Tuning a nanobody against NusB

The target is the transcription antitermination protein NusB: MTASDAPSSRPTRRSRTIARVAAVQALFQCEQSGDNAETVINQFVRHRRVAAGASFEDGHIPDADLSLFQVLVRGTTLEQDRIDHVLADTLPENWPLPRLDPVLRALLRAAVYELIETDTPDRIIINEYLDVAHGFFSGDAPKMVNGVLDTVSRRNEDNP

The starting nanobody, numbered sequentially rather than by an antibody scheme, is: QWQLVESGGGLVQAGGSLRLSCTASGFTISDYTLGWYRQTAGNEREWVAFIVTKGGTMYADSVEGRFTISRDNAKNTVYLQMNSLKPEDTAVYYCAALGLSPSSPLDGSYWGQGTPVTVSS

Predicted structure:
Amino acid sequence: MTASDAPSSRPTRRSRTIARVAAVQALFQCEQSGDNAETVINQFVRHRRVAAGASFEDGHIPDADLSLFQVLVRGTTLEQDRIDHVLADTLPENWPLPRLDPVLRALLRAAVYELIETDTPDRIIINEYLDVAHGFFSGDAPKMVNGVLDTVSRRNEDNP
Amino acid sequence: QWQLVESGGGLVQAGGSLRLSCTASGFTISDYTLGWYRQTAGNEREWVAFIVTKGGTMYADSVEGRFTISRDNAKNTVYLQMNSLKPEDTAVYYCAALGLSPSSPLDGSYWGQGTPVTVSS
């Protein structure tokens, strides 16, 4: 994006991926701080963590899809009990949800929210959250994310 | 057995800097997400920073731009460089190894004993 380009009227894949990364960070912060979703959303927006307030005077556009970010943080928080039951039913018994890496837990919560509450095709959601997982983790975490989300997706197909 | 030992805390004037260290024994730090937390008397712990296994970092809003988490795998040590310190940064600082994974047999998060930091105005 250059200073001479008109702002996009539609979210890009990059802007949606940034929103998902920011949502994972915000959900992690909600859990660690005990602050409610609205407080954490406002902190992220005010401090330009999602880059929503970037000045168009210098020709930059917002880096993140702010609408998607807000939907993910609010929705995941509102539906957390339901989402956690889905995750607990999917995770192996030796991998209890409360003992996961808390960033990984936040990532799985946001991903499951999208799988069960949105119309985005499941393969798109899974691929996006794999990209997010690879941004945070090496080792086994991205493979576990893929396996968990694939299982949730298949169970949704079986029980629409 | 598995231990995390923090050091480097102390008394410092506002605007000053400190570097905290946390050395692990009994496990390899590069296999875990590592975090720094802080706690003031009568309050729950507050997350400060963490470094994930791939090396990416995240910071609490109150410290971003002032604090830097890093690790030295050869020394099995994680650091918190704290610059531009403010009186509200006064707390006991703890490091932690976070989470459970198939390659990490830890059962939950492990904590150090803490290192006190006092920032005077």
């Amino acid at each position: 994006m250059t200073a001479s380009d008109a702002p996009s009227s539609r979210p890009t894949r990059r802007s949606r991926t940034i929103a998902r990364v920011a949502a994972v960070q915000a959900l992690f912060q909600c859990e660690q701080s005990g602050d409610n979703a609205e407080t954490v959303i406002n902190q992220f927006v005010r401090h330009r963590r999602v880059a929503a307030g970037a000045s168009f005077e210098d020709g930059h556009i917002p880096d993140a899809d702010l609408s998607l970010f807000q939907v993910l943080v609010r929705g995941t928080t509102l539906e957390q009990d339901r989402i956690d039951h889905v995750l607990a039913d999917t995770l192996p018994e030796n991998w209890p949800l409360p003992r996961l890496d808390p960033v990984l837990r936040a990532l799985l919560r946001a991903a499951v929210y999208e799988l069960i509450e949105t119309d985005t095709p499941d393969r798109i959601i899974i691929n996006e959250y794999l990209d997010v997982a690879h941004g945070f983790f090496s080792g086994d975490a991205p493979k576990m994310v893929n396996g968990v989300l694939d299982t949730v997706s298949r169970r949704n197909e079986d029980n629409p | 057995q598995w231990q995390l030992v923090e050091s480097g805390g102390g008394l410092v004037q506002a605007g000053g800097s400190l570097r905290l260290s946390c050395t692990a024994s009994g496990f390899t730090i590069s296999d875990y997400t590592l975090g720094w937390y802080r706690q003031t008397a009568g309050n729950e712990r507050e997350w400060v920073a963490f470094i994930v296994t791939k090396g990416g970092t995240m910071y609490a809003d109150s410290v971003e731009g002032r604090f830097t988490i890093s690790r030295d795998n050869a020394k099995n040590t994680v650091y918190l460089q704290m610059n531009s310190l403010k009186p509200e940064d006064t707390a006991v600082y703890y490091c932690a190894a976070l989470g459970l994974s198939p390659s990490s047999p830890l059962d939950g998060s492990y904590w150090g004993q803490g290192t006190p930091v006092t920032v005077s105005s």

Every structure and every shift in binding here comes from prediction, not measurement.

If I introduce Leu98Tyr+Gly99Pro+Asp107Lys into the binder's CDR3 loop, does predicted binding go down? No, it goes up sharply, and this design becomes the current lead. Leu98 rested against the target's Pro102, whereas Tyr98 also covers the neighboring Asp101. Binder Lys107 gains a backbone hydrogen bond to target Arg99, and the binder's unchanged Leu100 settles against target Asp101 and Phe137. Pro99 makes only slight contact, though it may stiffen the loop. Since the three replacements arrive together, none can take the credit alone.

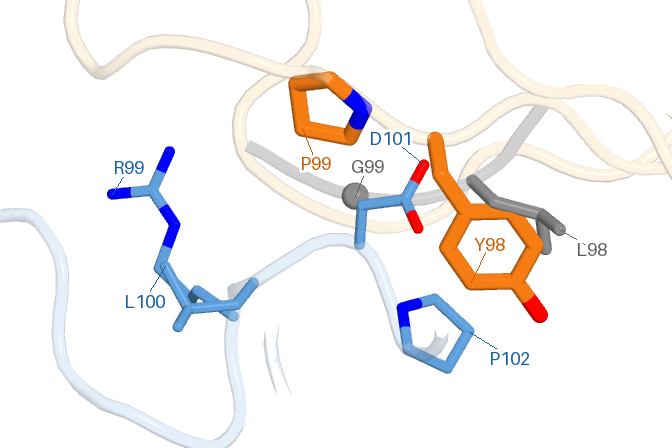
Leu98Tyr and Gly99Pro near target Arg99, Leu100, Asp101 and Pro102, with old side chains in gray, new ones in orange and target residues in blue. Here and below, any dashes link polar atoms that lie close in one sampled model; the text goes by what most predictions agree on, which may be fewer bonds.

Does Val52Leu, in CDR2, make the association with the target less stable? Yes, it is predicted to be far less stable, and the current lead stays. Val52 nestles against a hydrophobic patch formed by the target's Val103, Phe136 and Phe137. With leucine there, the binder cannot be placed reliably. Leucine is also hydrophobic, so the likely trouble is its extra length and different branching in a snug space.

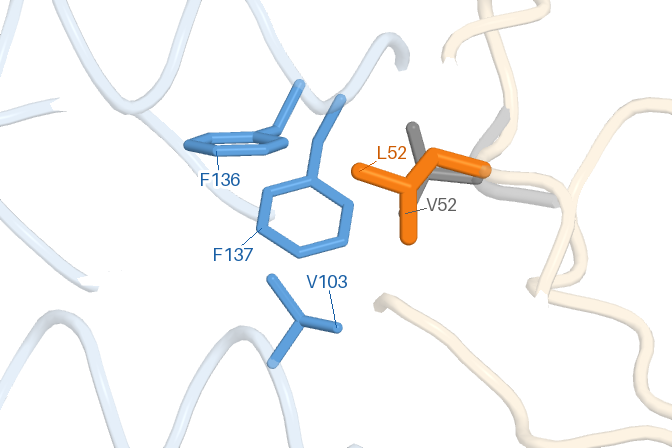
Val52Leu laid onto the earlier design's pose, beside target Val103, Phe136 and Phe137.

Does Val52Leu+Lys54Gly+Tyr98Phe strengthen the binder's hold? No, predicted binding gets weaker, and the set is dropped. In CDR2, Lys54 lay along target residues His134 to Ser138, a stretch that glycine only grazes. Neither Leu52 nor Phe98 keeps a consistent contact. The binder also shifts, so its Thr53 loses a hydrogen bond to target Ser138 and its Met58 leaves target Val103. A poorly seated CDR2 is a plausible cause, but this round cannot divide the blame.

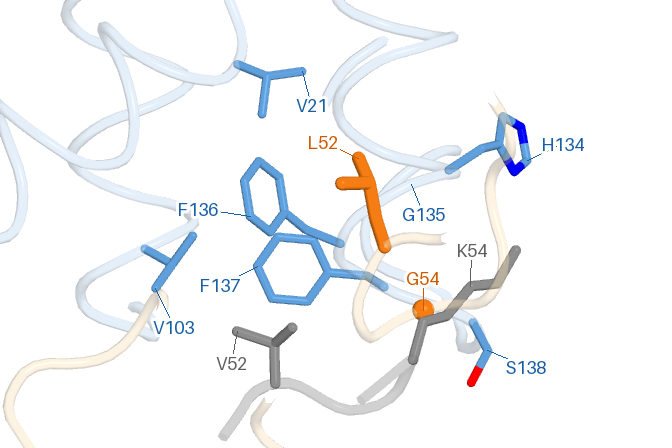
Lys54Gly and Val52Leu with target Val21, Val103 and His134 through Ser138.

If I put Thr33Tyr into CDR1, does predicted binding go down? Yes, it drops steeply, so threonine stays. Thr33 sits against the target's Asp101 and hydrogen-bonds to it, while the tyrosine variant has no dependable modelled arrangement. Tyrosine also offers a hydroxyl, but at the far end of a large ring that probably does not fit so close to the aspartate.

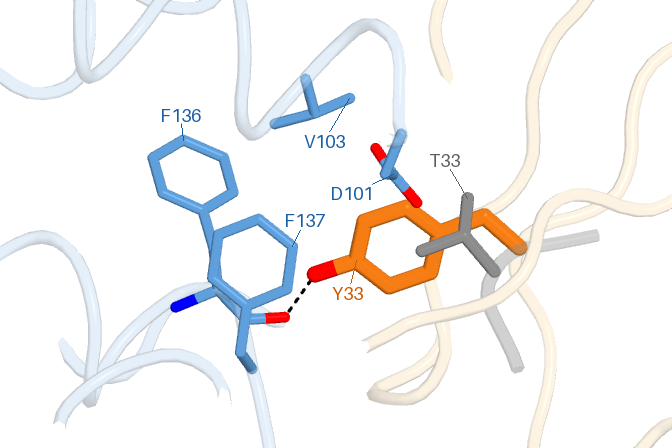
Thr33Tyr with target Asp101, Val103, Phe136 and Phe137.

Does Gly108Trp, in CDR3, make the complex less stable? Yes, computed stability falls a long way, and the replacement is discarded. Gly108 only brushes the target's Arg99, and with tryptophan no trustworthy structure of the complex emerges. So slight a contact does not explain the loss. Perhaps the loop needs glycine's small size or backbone freedom to take its shape.

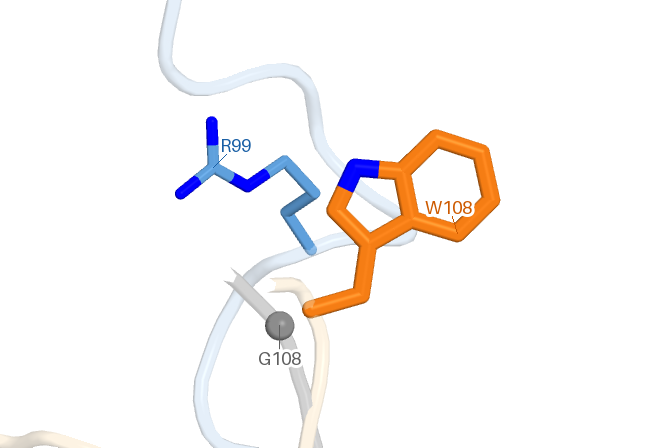
Gly108Trp laid onto the earlier design's pose, near target Arg99.

Does Lys54Glu strengthen the binder's grip? No, predicted binding stays roughly where it was, and the current lead keeps lysine. Glutamate gives up the contact with target His134, including the hydrogen bond to its backbone. It still lies along target Gly135 to Ser138 and keeps the backbone-to-backbone hydrogen bond with Phe136. That a charge reversal changes so little suggests that packing matters more here than charge.

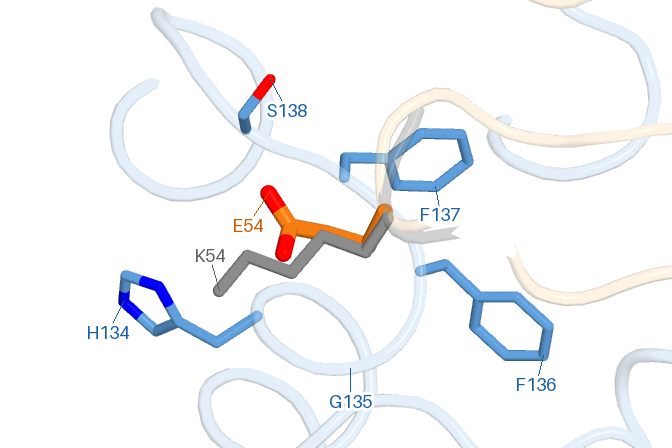
Lys54Glu alongside target His134 through Ser138.

So if I introduce Lys54Gly alone, does predicted binding go down? Yes, it drops, and lysine again stays. Glycine preserves the backbone hydrogen bond with target Phe136, but loses both the bond to His134 and the packing along that stretch. Glutamate also lacked the His134 bond, at no clear cost, so the likelier causes are the missing side-chain surface and perhaps a floppier loop.

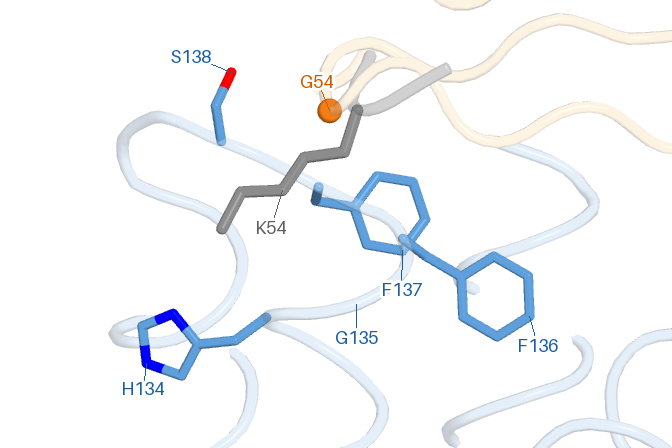
Lys54Gly alongside target His134 through Ser138.

Does Val52Ala+Lys54Gly+Leu100Gly make the association less stable? Yes, it is modelled as much less stable, and none of the three is kept. Ala52 only skims the two target phenylalanines that valine pressed against, and Gly54 retains just its backbone bond. The binder's Gly100 loses leucine's packing against target Asp101 and Phe137. All three replacements strip carbon from around Phe137, which probably leaves that hydrophobic ring poorly covered. The loss exceeds that of Lys54Gly alone, implicating at least one of the other two.

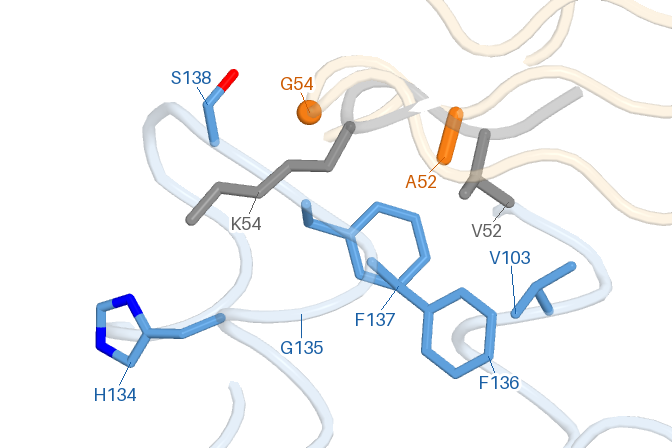
Lys54Gly and Val52Ala with target Val103 and His134 through Ser138.

Does Phe50Arg+Pro99Ala+Lys107Asn strengthen the hold on the target? No, predicted binding gets far weaker, and the current lead is unchanged. In CDR2, Phe50 lay against the target's Phe28, Pro102 and Val103. Arginine keeps the first two and adds a salt bridge to target Asp101, but the binder shifts, and neither its residue 50 nor its Val52 still meets Val103. Asn107 loses the backbone bond to target Arg99, while Ala99 remains marginal. A new salt bridge apparently cannot offset the combined disturbance.

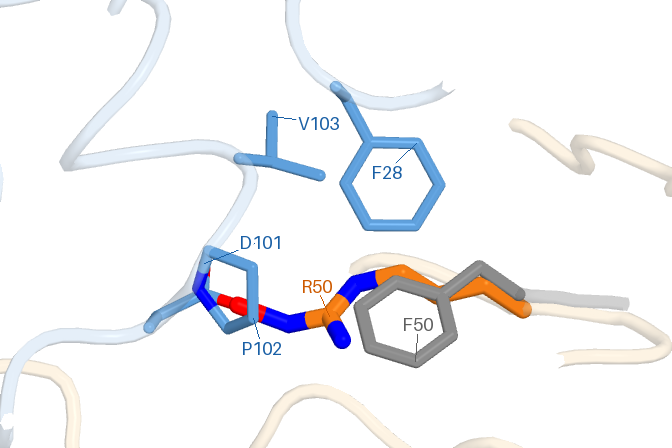
Phe50Arg with target Phe28, Asp101, Pro102 and Val103.

If I introduce Pro102Ile in the binder's CDR3, does predicted binding go down? Yes, it falls, so proline stays. Both side chains rest on the target's Trp95, so the local contact does not explain the result. Further along the loop, binder Lys107 loses its backbone bond to target Arg99, a hint that proline's rigid ring helps set the shape of CDR3.

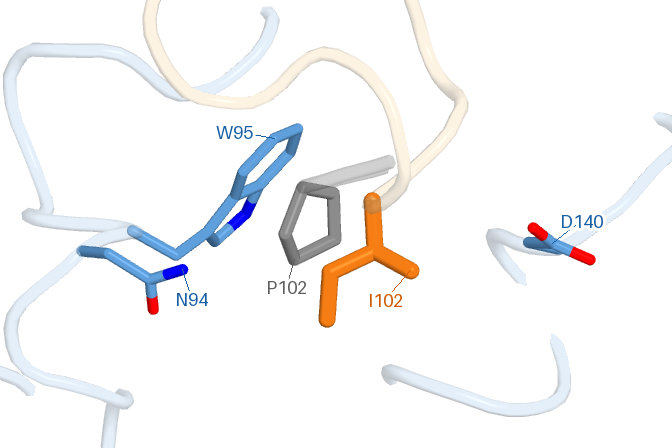
The binder's Pro102Ile with target Asn94, Trp95 and Asp140.

Does Ser30Asn+Phe50Tyr+Leu100Phe make the complex less stable? No, computed stability is about the same, and the set is not carried forward. CDR1 residue 30 stays at the fringe, near target Ser138. Tyr50 keeps phenylalanine's packing and adds a hydrogen bond to target Asp101. The binder's Phe100, however, loses leucine's fit against Asp101 and Phe137 and only grazes target Trp95, Asp140 and Ala141. A gain and a loss may cancel, or each may matter little.

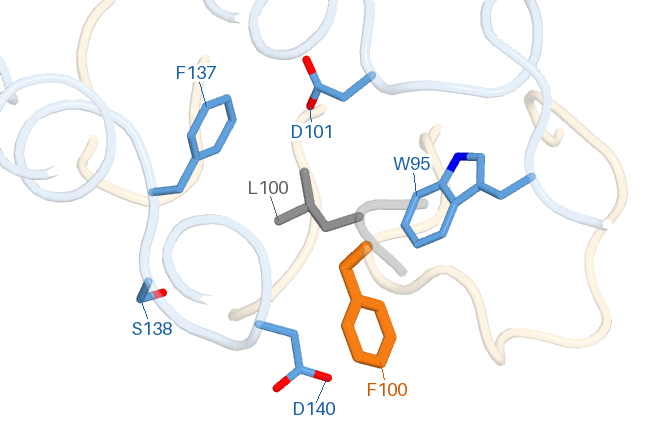
The binder's Leu100Phe with target Trp95, Asp101, Phe137, Ser138 and Asp140.

Does Thr33Val+Tyr98His+Leu100Asn tighten the binder's hold? No, binding is predicted to be much weaker, and the set is dropped. All three original residues lay against the target's Asp101, and the variant cannot be positioned with any certainty. Valine mimics threonine's shape but lacks its hydrogen-bonding hydroxyl, while histidine and asparagine bring more polar groups to surfaces that met target Pro102 and Phe137. Any of these could contribute.

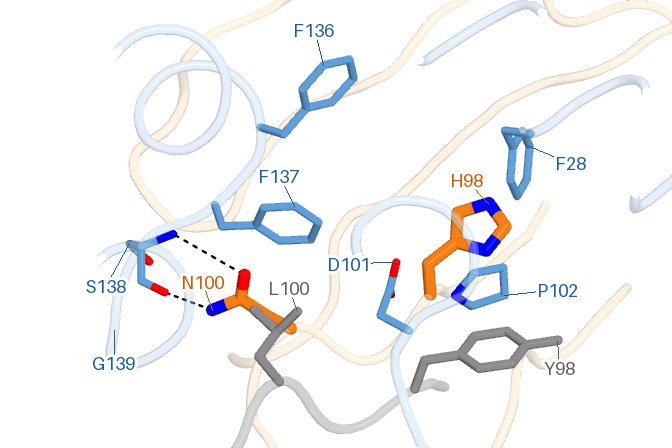
The binder's Leu100Asn and Tyr98His with target Phe28, Asp101, Pro102 and Phe136 through Gly139.

If I introduce Thr33Leu+Pro99Gln+Lys107Gln, does predicted binding go down? Yes, it drops heavily, and the current lead stands. No reliable binding geometry appears, so only the old contacts offer clues. Leucine is bulkier than Thr33 and cannot reproduce its hydrogen bond to target Asp101. Replacing Pro99 may loosen CDR3, where Lys107 had its backbone bond to target Arg99. Their separate effects remain unknown.

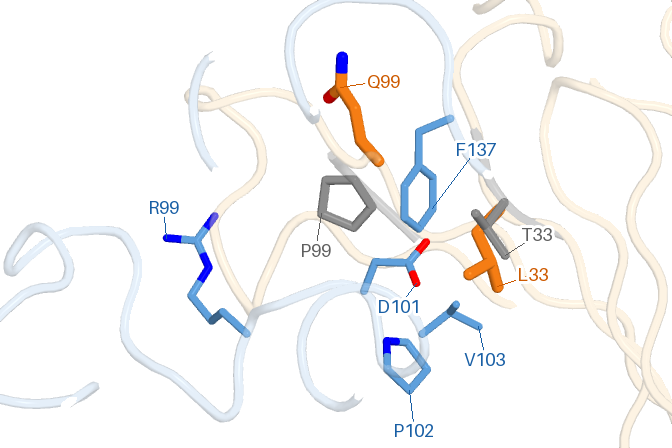
Thr33Leu and Pro99Gln laid onto the earlier design's pose, with target Arg99, Asp101, Pro102, Val103 and Phe137.

Does Tyr98Phe on its own make the association less stable? No, it is predicted to become more stable, and this variant is now the current lead. Phenylalanine covers the target's Asp101 and Pro102 just as tyrosine did, so the contacts do not explain the gain. Possibly the ring does the work, and the hydroxyl was costly to pull out of water without a partner. The same replacement was part of the losing set in the third round, which shows how companions can hide a useful change.

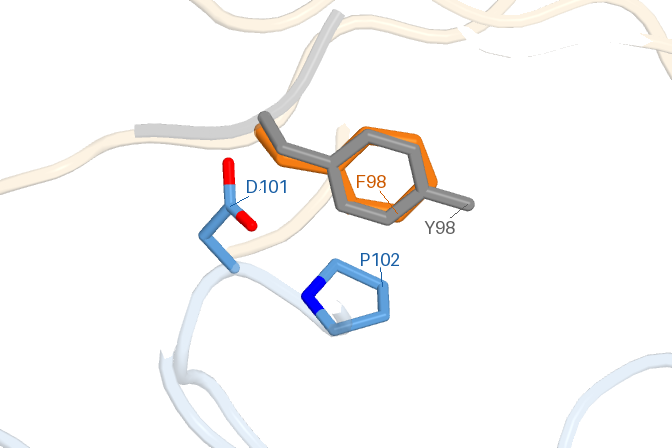
Tyr98Phe with target Asp101 and Pro102.

Does Thr33Ser strengthen how the binder holds the target? Yes, it strengthens predicted binding and joins the current lead. Serine keeps the hydrogen bond to target Asp101 while shedding threonine's methyl group and its packing there. Elsewhere, binder Ser101 comes to rest against target Met144. The hydroxyl seems to be the useful part, and the smaller side chain may let the loops settle more comfortably.

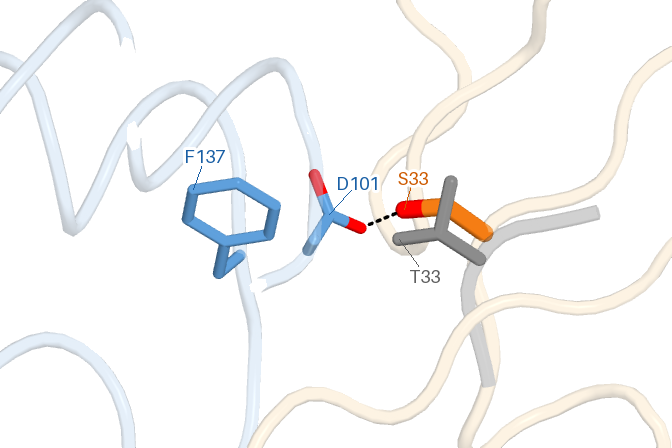
Thr33Ser with target Asp101 and Phe137.

If I now introduce Lys107Glu, does predicted binding go down? No, it holds steady, and the current lead keeps lysine. Glutamate makes no lasting contact, so the backbone bond to target Arg99 disappears, as does the contact between binder Ser101 and target Met144. Neither interaction appears essential, and position 107 seems to tolerate either charge.

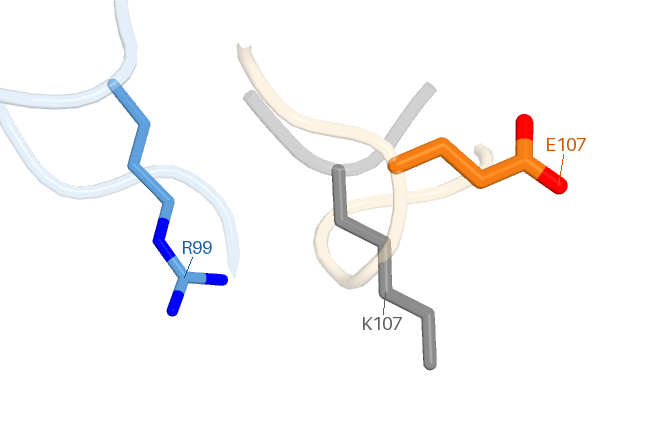
Lys107Glu near target Arg99.

Does Ser33Arg make the association less stable? Yes, it is expected to be far less stable, and serine stays. Arginine might look like a natural partner for the target's Asp101, but serine's short hydrogen bond gives way to a complex with no well-defined arrangement. As with tyrosine here, the side chain is probably too large, however suitable its charge.

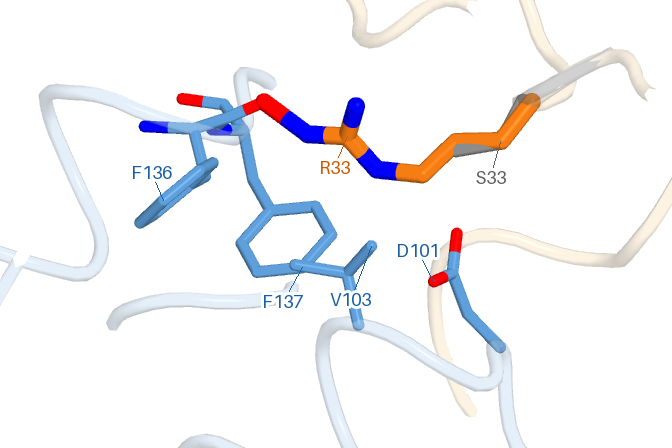
Ser33Arg with target Asp101, Val103, Phe136 and Phe137.

The best design overall carries Thr33Ser+Leu98Phe+Gly99Pro+Asp107Lys. It is predicted to bind far better than the starting nanobody, with a confidently modelled interface.

Its sequence is: QWQLVESGGGLVQAGGSLRLSCTASGFTISDYSLGWYRQTAGNEREWVAFIVTKGGTMYADSVEGRFTISRDNAKNTVYLQMNSLKPEDTAVYYCAAFPLSPSSPLKGSYWGQGTPVTVSS

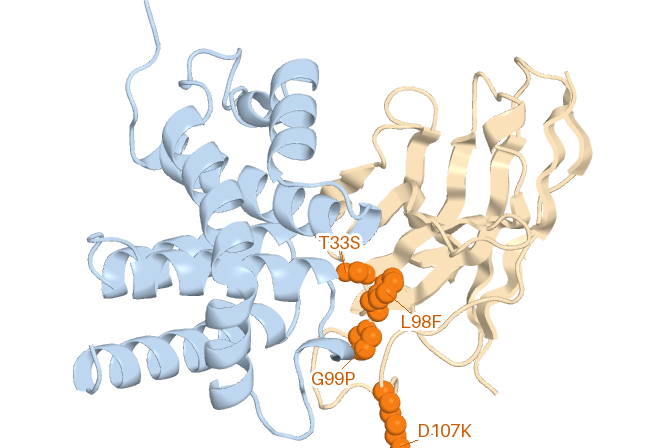
The whole final complex, with the target in pale blue, the binder in pale orange and the side chains that differ from the start as orange spheres.

What, then, does NusB want from a binder? The predictions favor closely fitted hydrophobic side chains over the target's Phe28, Pro102, Val103, Phe136 and Phe137. On the binder, that means an aromatic ring at 50, valine at 52, phenylalanine at 98 and probably leucine at 100. They also favor a small hydroxyl side chain at 33, best of all serine, to hydrogen-bond with target Asp101.

Around this core, they favor a side chain at binder position 54 long enough to lie along target Gly135 to Ser138, with charge mattering little there or at 107. The binder's Pro102 and Gly108, and possibly Pro99, seem to keep CDR3 in shape. Its framework residues Tyr37, Trp47, Asp61 and Glu64 add modelled contacts, though no round tests them. The predictions argue against bulk at 33, 52 or 108, against cutting packing side chains down to glycine, and against placing arginine near Asp101 merely because the charges match.